# A minibinder against a sugar aldolase from Enterobacterales

The starting design is an 80-residue minibinder that lays one strand alongside a strand of its target, a sugar aldolase from Enterobacterales. All structures and binding outcomes here come from a model, and none has been measured.

Target sequence: MTTLAKEEHALREEMIRIAASFFQRGYATGSAGNLSLLLPDGNILATPTGSCLGNLDPQRLSKVDPQGEWLSGDKPSKEVRFHLALYRNNPCCKAVVHLHSTWSTALSCLEGLDPQNVIRPFYPPMW

Starting binder sequence: MKSRFGVFKRSPDEIEEDENFLSYLERDDDDNTWLFTLERPPDEDSEEGEIFIGLFPAESEEEARKYALNTKDAVKEELS

This is the structural model for those sequences.
Amino acid sequence: MTTLAKEEHALREEMIRIAASFFQRGYATGSAGNLSLLLPDGNILATPTGSCLGNLDPQRLSKVDPQGEWLSGDKPSKEVRFHLALYRNNPCCKAVVHLHSTWSTALSCLEGLDPQNVIRPFYPPMW
Amino acid sequence: MKSRFGVFKRSPDEIEEDENFLSYLERDDDDNTWLFTLERPPDEDSEEGEIFIGLFPAESEEEARKYALNTKDAVKEELS
Repeated sequence: MTTLAKEEHALREEMIRIAASFFQRGYATGSAGNLSLLLPDGNILATPTGSCLGNLDPQRLSKVDPQGEWLSGDKPSKEVRFHLALYRNNPCCKAVVHLHSTWSTALSCLEGLDPQNVIRPFYPPMW
Repeated sequence: MKSRFGVFKRSPDEIEEDENFLSYLERDDDDNTWLFTLERPPDEDSEEGEIFIGLFPAESEEEARKYALNTKDAVKEELS
């Protein structure tokens, strides 16, 4: 097994764990939300269109090139274009998470927030 | 406060409001991986907000802020 193939296999398994964590925590429901990882060969591993983050198959994950051409796996998420824009404009980016969330869901990403104070510490940017 | 994406020390971070976007930057305690979160809250045109999270290595806060700005610009361009 080549070094690249071993690294890709590990990244496929890691994507499964990350996606399941987001789903279990309620940050994504149904088929909402999508993730991607930068592979060592320069291609992108992405969640397929219509997939549920809590039920991904590592062998069916979408592989696309940096221009968005579908290389293998299931058809990529229709929103993969946002991920590609981030990788193109930030060459050090290793992973992208895109979630559809309500205001209160985004605030819960900051563990330890008092529900009565959740707006104050997050919304008034201090500049 | 703690991030649900792991244990993050509160480095000097900046919550910035630009149009309908809020952003902030945090460092992961486990390695020099940085988390940039960009959120578009729900508004009149979208009942469901969006959150984008970019994960990238950086050796300094200055470098991480540069990458965070690139991420924000890229998302805004794709949404426009």

The binder's strand 3 pairs with target residues K94 to S101 through backbone hydrogen bonds from G49, I51, I53 and L55. Its helix 2 rests against the target helix bearing R81, F82, A85, L86 and N89, and reaches the loop beyond.

Each candidate makes substitutions in the parent sequence, the best design up to that point, and is compared with it.

## Helix 2 and the end of strand 3

What do N70→L and T71→S do in the binder's helix 2?

Prediction: The candidate ranks higher and becomes the parent sequence. Position 70 gives up a hydrogen bond to the backbone of target N89, which leucine only grazes. Position 71 trades packing on target L86 for a hydrogen bond to target N90, and the binder shifts. The smaller serine may suit this polar edge, but neither substitution is tested alone.

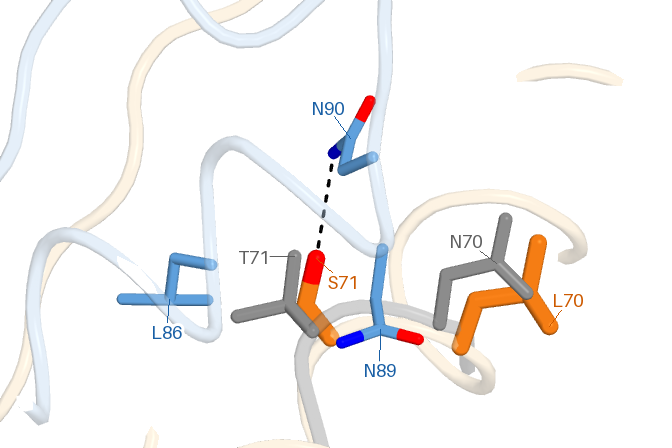
N70→L and T71→S near target L86, N89 and N90, with old side chains in gray, new ones in orange and target residues in blue. In every panel, a dashed line is a polar contact in that particular model; the description keeps to bonds found in a majority of the models.

How does Y67→T fare in the same helix?

Prediction: Binding is predicted to be much weaker. Y67 packs against target N90 and C92, whereas with threonine the model cannot place the binder reliably. A short, branched side chain probably cannot cover this loop as the ring does.

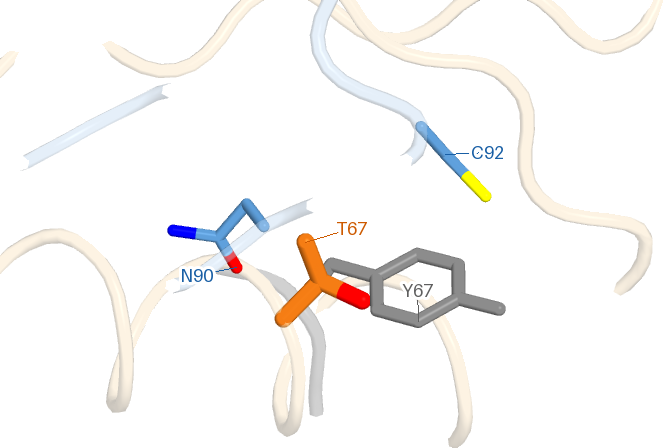
Y67→T beside target N90 and C92.

What follows from P57→T at the end of strand 3?

Prediction: This substitution is computed to be highly favorable and is carried forward. Proline rests on target C92 and K94, while threonine makes a backbone hydrogen bond with C92. Proline lacks an amide hydrogen and restricts the backbone, so replacing it plausibly lets the strand pairing extend. As the binder resettles, its E50 gains a hydrogen bond to target H100, though its S71 loses the one to target N90.

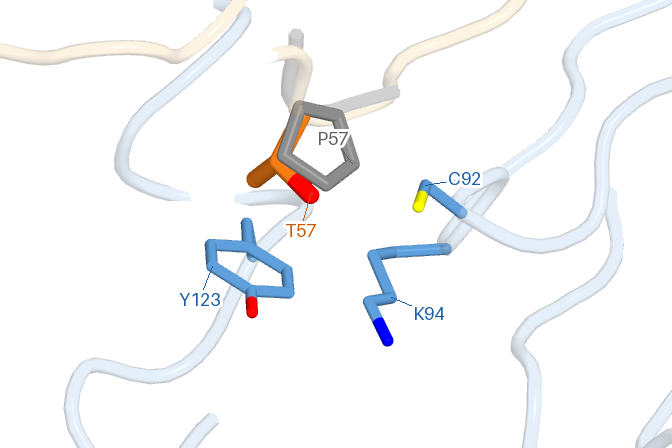
P57→T with target C92, K94 and Y123, the old binder superimposed on the new pose.

## Strand 3 and its surroundings

What happens with T37→I in strand 2 and E50→S in strand 3?

Prediction: The pair ranks far lower. Position 37 only brushes target L110 with either side chain. Binder E50 hydrogen-bonds to target H98 and H100, while serine keeps only the bond to H98. Shortening this side chain is the likelier cause, even though it removes a negative charge near target E79.

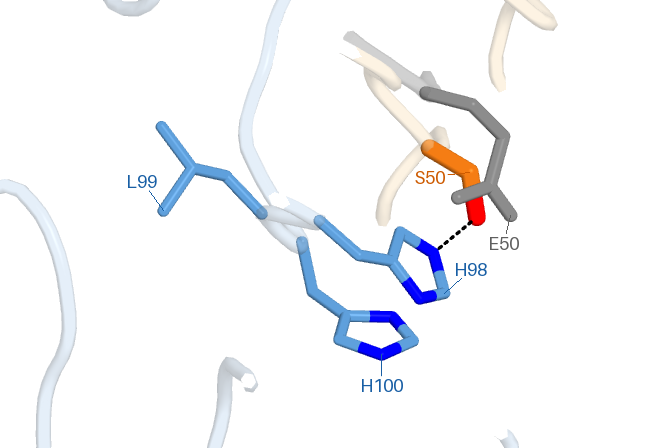
E50→S beside target H98, L99 and H100.

Does E48→D, in the loop before strand 3, make a difference?

Prediction: The ranking is about the same, and the parent sequence stays. Glutamate lies at the fringe of target H100 and S101, and aspartate just reaches S101. With so little contact, the length of this acidic side chain seems to matter little.

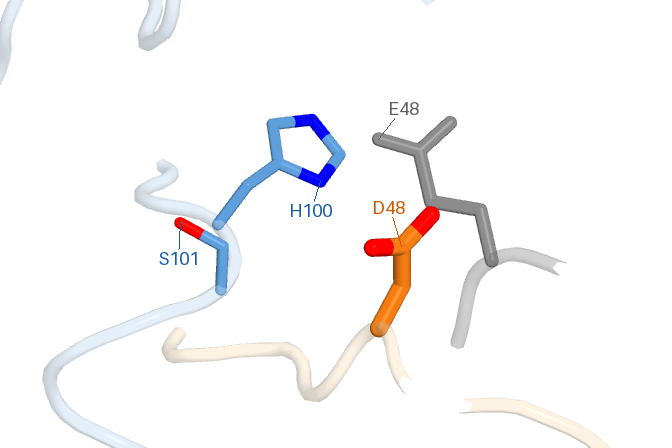
E48→D near target H100 and S101.

What comes of combining V7→E and D28→V in the loops with E78→A in helix 2?

Prediction: Computed binding is essentially unchanged. Alanine loses E78's salt bridge and hydrogen bond to target R81 but still packs on target F82. V28 picks up target I119, and position 7 has no lasting contact either way. The salt bridge may be dispensable, or new packing, which includes binder F5 on target L110 and L113, may offset its loss.

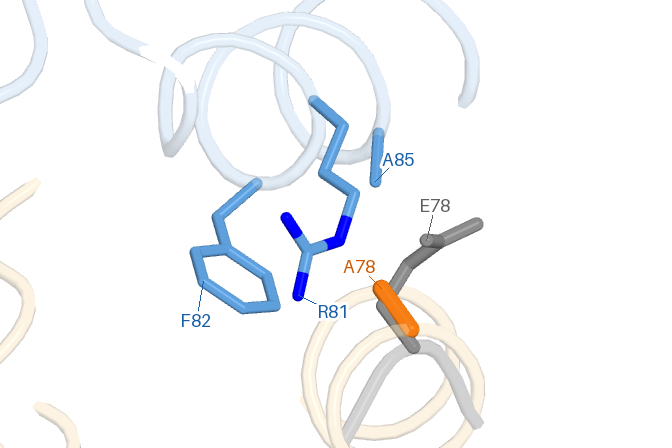
E78→A facing target R81, F82 and A85.

How do E48→R, G49→S and F52→Y act together along strand 3 and its approach?

Prediction: The candidate is predicted to bind far more weakly. R48 packs on target H100 and S101, S49 keeps the backbone bond to S101, and Y52 lies on target F82 and H98 as phenylalanine does. These contacts do not explain the drop. The binder shifts, perhaps because a side chain at 49 or a hydroxyl at 52 is hard to accommodate.

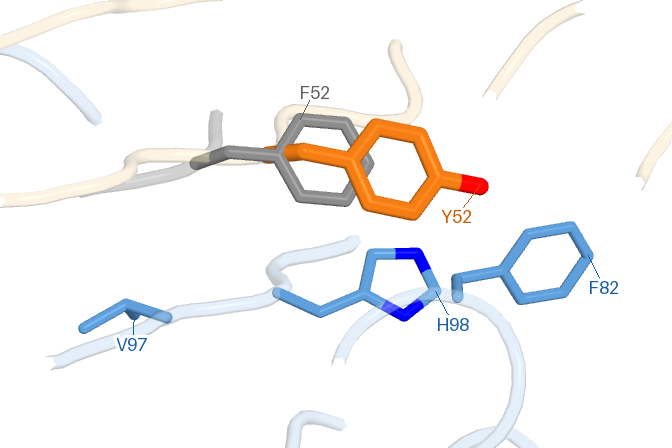
F52→Y beside target F82, V97 and H98.

And what of F52→L with the loop substitutions K2→E and D28→S?

Prediction: This candidate ranks level with the parent sequence. Leucine keeps the packing on target F82 and H98 and also touches target L86 and V96, which suggests that the site accepts a nonaromatic hydrophobic side chain. Positions 2 and 28 lose only glancing contacts. Binder E50 now packs on target H100 instead of hydrogen-bonding to it.

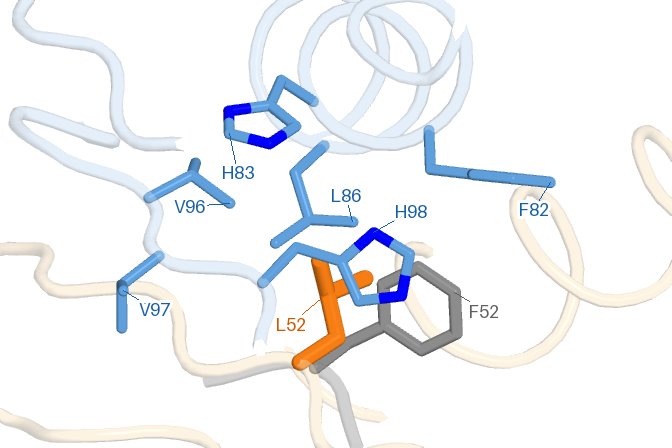
F52→L among target F82, H83, L86, V96, V97 and H98.

What does E50→S do alone?

Prediction: The substitution is computed to be strongly unfavorable, and no dependable pose emerges. It is therefore enough by itself to produce a large drop like the one seen with T37→I. Glutamate's reach and charge probably suit target H98 and H100 in a way that serine's short hydroxyl cannot.

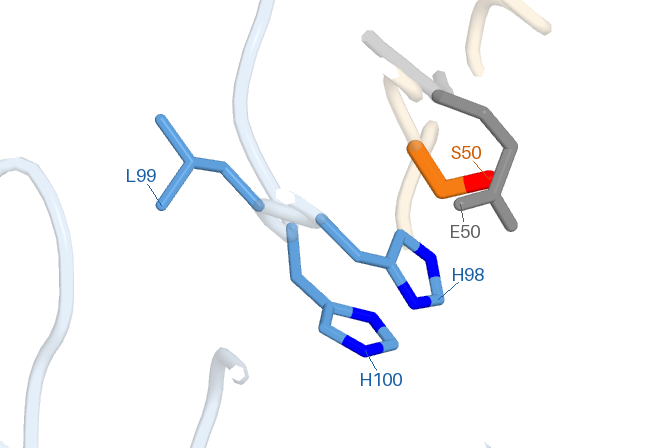
E50→S, the sole substitution, near target H98, L99 and H100.

What if E50→S comes with F56→L in strand 3 and A74→F in helix 2?

Prediction: The candidate ranks much lower, with its placement uncertain. In the parent sequence, F56 packs on target N90 and C93, and A74 on target A85 and N89. Since E50→S alone has a similar result, the other substitutions cannot be judged, except that they do not rescue it.

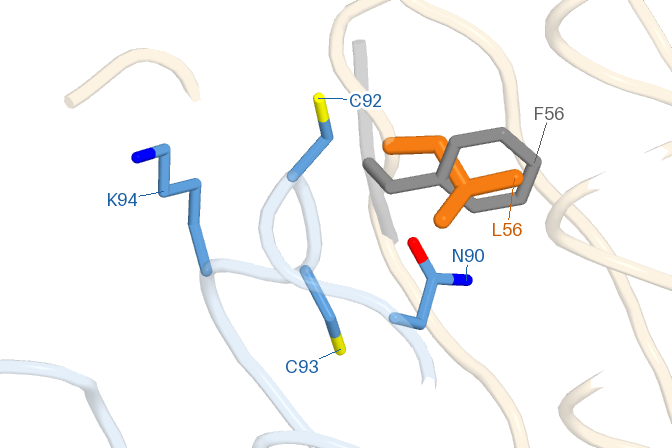
F56→L near target N90, C92, C93 and K94.

## The loops and the contacts beside them

What is the effect of F8→M in the binder's opening loop?

Prediction: The ranking hardly moves. Neither side chain keeps a consistent contact with the target, so exchanging one hydrophobic residue for another probably costs little. In the shifted pose, binder E50 again swaps its hydrogen bond to target H100 for packing, so that particular bond appears not to be essential.

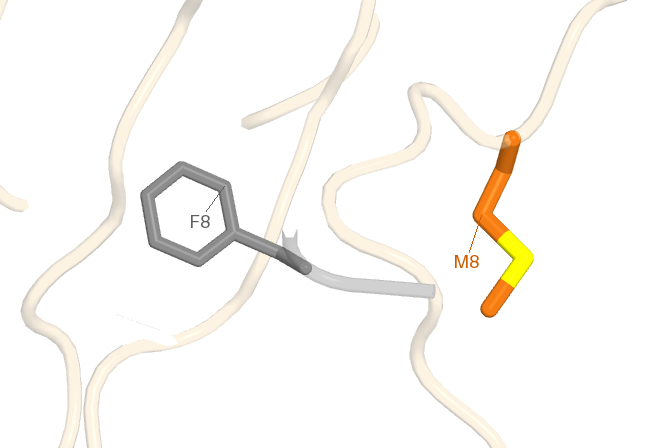
F8→M with the old binder superimposed on the new pose and no target residue near enough to draw.

How do the loop substitutions E47→R and E48→D fare with L79→Y in helix 2?

Prediction: Binding is predicted to stay about the same. Position 47 loses a faint contact with target S101, while D48 packs against that residue. Tyrosine at 79 rests on target F82 as leucine does, suggesting room for a larger side chain there.

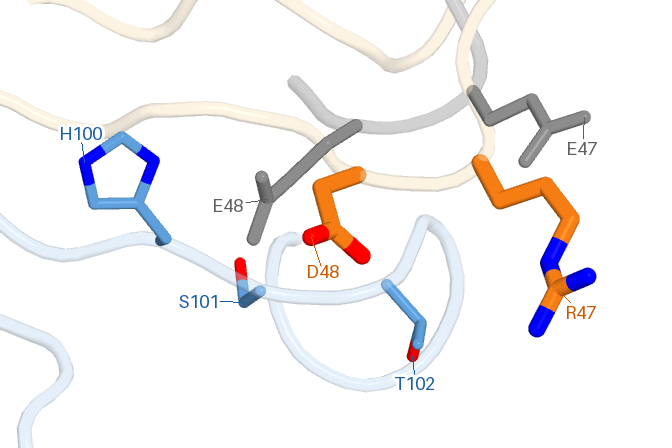
E47→R and E48→D near target H100, S101 and T102.

What do E26→D in strand 1 and A74→L in helix 2 bring?

Prediction: Together they are computed to be very unfavorable. Position 26 loses a marginal contact with target P115. Leucine at 74 meets target A85 and N89, as alanine does, but the binder moves and its Y67 comes off target P91. The extra bulk may push the helices apart, although its effect is not isolated.

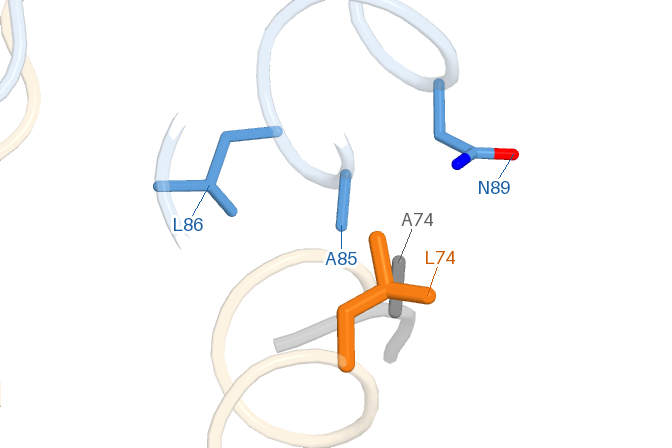
A74→L against target A85, L86 and N89.

What happens when strand 3 takes F52→S and L55→F?

Prediction: The candidate ranks lower. Serine hydrogen-bonds to target H98 but gives up the packing on it and on target F82. F55 keeps the backbone bonds to target K94 and A95, yet packs on target V97 in place of I119 and Y123. Lost hydrophobic contact at either position could be responsible, and new contacts from binder S3 and R4 to target E14 do not make up the difference.

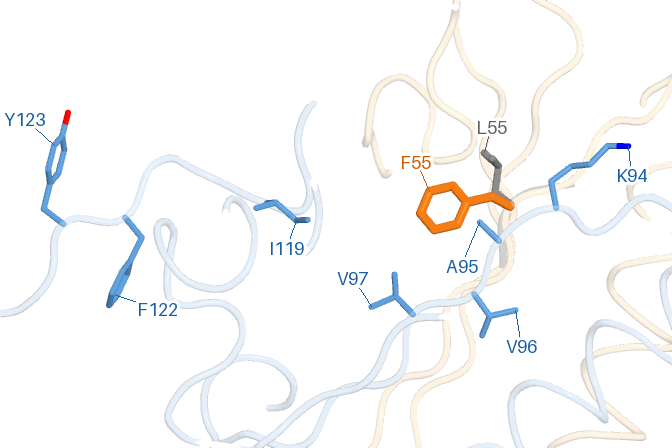
L55→F among target K94, A95, V96, V97, I119, F122 and Y123.

Does the loop substitution P42→F change the picture?

Prediction: Its computed effect is neutral. Both side chains pack on target T102 and W103. The binder adjusts its position, but the larger ring reaches no new partner, which may be why it brings no benefit.

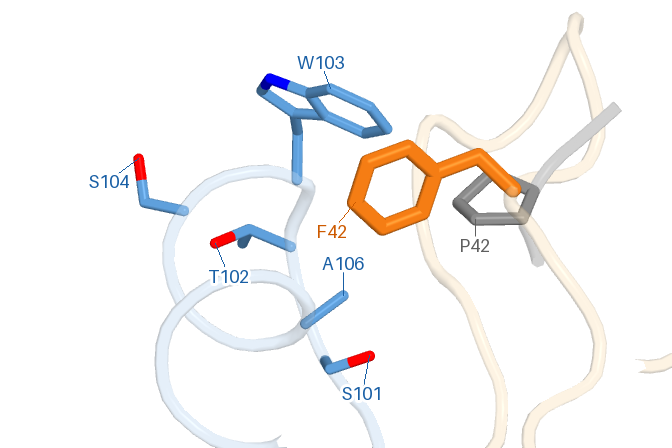
P42→F near target S101, T102, W103, S104 and A106.

## Strand 2 and the aromatic positions

How do L35→F and F36→A fare in strand 2?

Prediction: The pair is predicted to bind much more weakly. L35 skims target I119 and F36 skims target L86, and neither replacement holds a contact. Such small losses hardly explain the result. Removing the ring at 36 or enlarging 35 may disturb the binder's own packing.

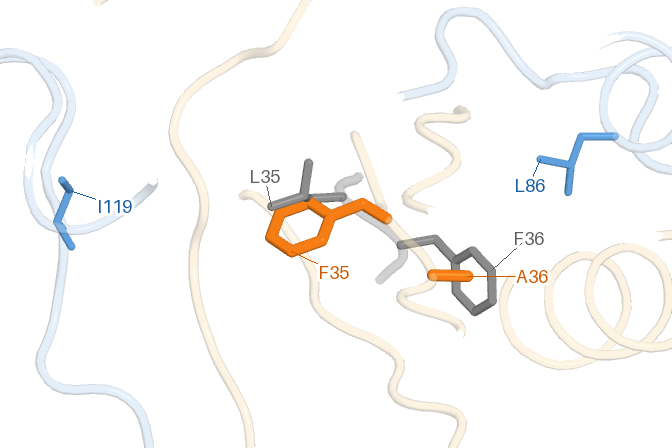
L35→F and F36→A with target L86 and I119.

What results from F56→V in strand 3 with Y67→F and E78→D in helix 2?

Prediction: The candidate ranks far lower, and the model settles on no trustworthy pose. In the parent sequence, F56 and Y67 together cover the target loop from N90 to C93, while E78 pairs with target R81. Because a candidate with alanine at 78 holds its rank, the loop contacts are the likelier cause, but the substitutions cannot be separated.

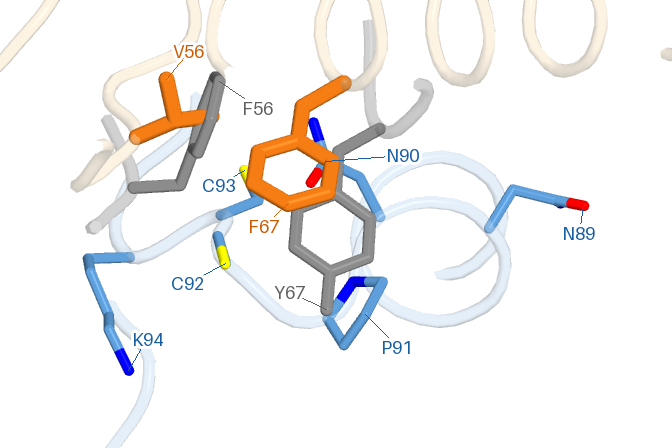
F56→V and Y67→F along target residues N89 to K94.

What about D28→L in a loop, F52→W in strand 3 and L79→Q in helix 2?

Prediction: This combination is computed to be highly unfavorable. L28 packs on target P115, W52 stays on target F82 and H98, and Q79 stays on F82, so the contacts offer no clear explanation. Tryptophan may be too bulky for the site, or glutamine too polar to cover F82 well.

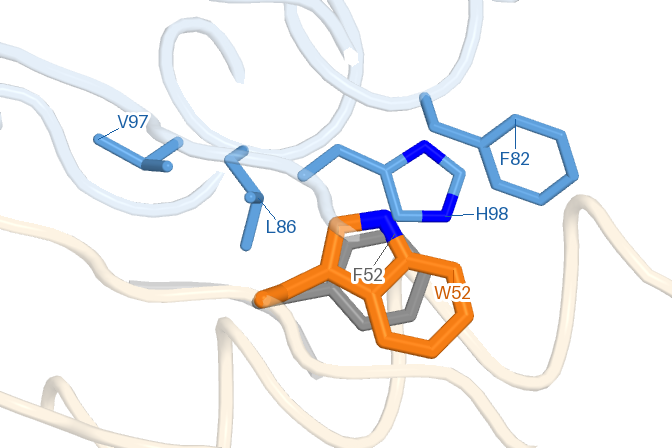
F52→W beside target F82, L86, V97 and H98.

How does L35→I in strand 2 perform with the loop substitutions V7→P and S46→Y?

Prediction: The candidate is predicted to bind more tightly and becomes the parent sequence. Isoleucine packs against target I119, which leucine only skims, and its branched shape suits a strand. Positions 7 and 46 make no lasting target contact before or after, though they could influence loop shape. The binder shifts, and the gain cannot be assigned to any one substitution.

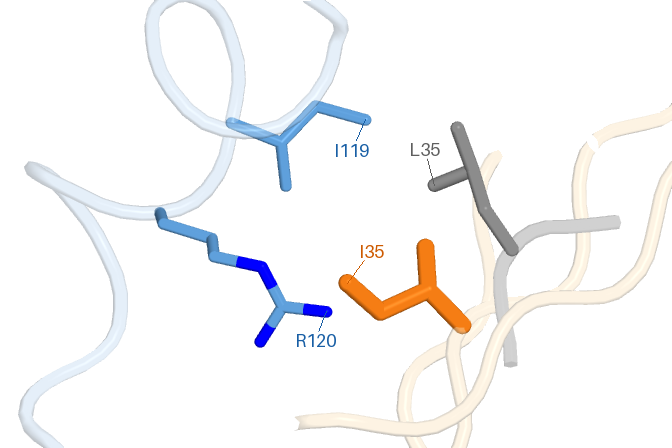
L35→I beside target I119 and R120.

## The resulting interface

That last candidate is the best overall. It carries V7→P, L35→I, S46→Y, P57→T, N70→L and T71→S, ranks far higher than the starting design, and has a confidently modelled interface.

Final binder sequence: MKSRFGPFKRSPDEIEEDENFLSYLERDDDDNTWIFTLERPPDEDYEEGEIFIGLFTAESEEEARKYALLSKDAVKEELS

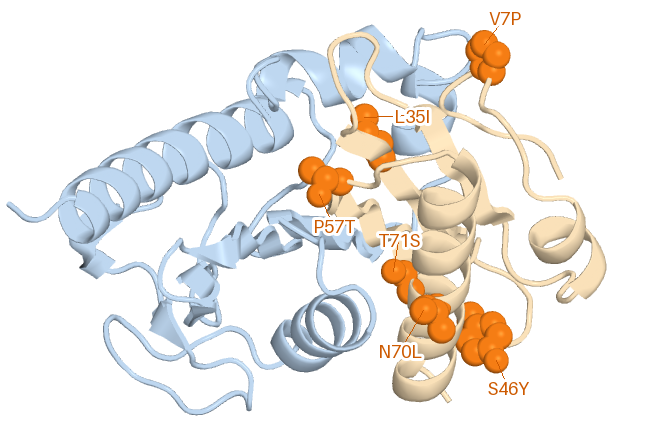
The whole final complex, with the target in pale blue, the binder in pale orange and side chains that differ from the start as orange spheres.

What does this target want from a binder? The predictions favor a strand that pairs with it from S101 to C92, using binder positions 49, 51, 53, 55 and 57. At 57, threonine is much preferred to proline, probably for its backbone. They also favor glutamate at 50, facing target H98 and H100, and tyrosine at 67, covering the target's N90 to C92 loop beside binder F56. Serine at 50 and threonine at 67 are the clearest things to avoid, since each alone causes a large predicted loss.

The evidence from combined substitutions is less certain. It favors phenylalanine or leucine at 52 against target F82, leucine at 55 toward target Y123, and isoleucine at 35 against target I119. In helix 2, it favors a small alanine at 74, serine at 71 near target N90 with leucine at 70, and leucine or tyrosine at 79 over target F82. Tyrosine, tryptophan or serine at 52, bulk at 74, and loss of the ring at 36 or 56 appear only in lower-ranking candidates, so the predictions argue for caution with them. Binder loop positions 8, 42 and 48 accept the single substitutions tried there with little computed change.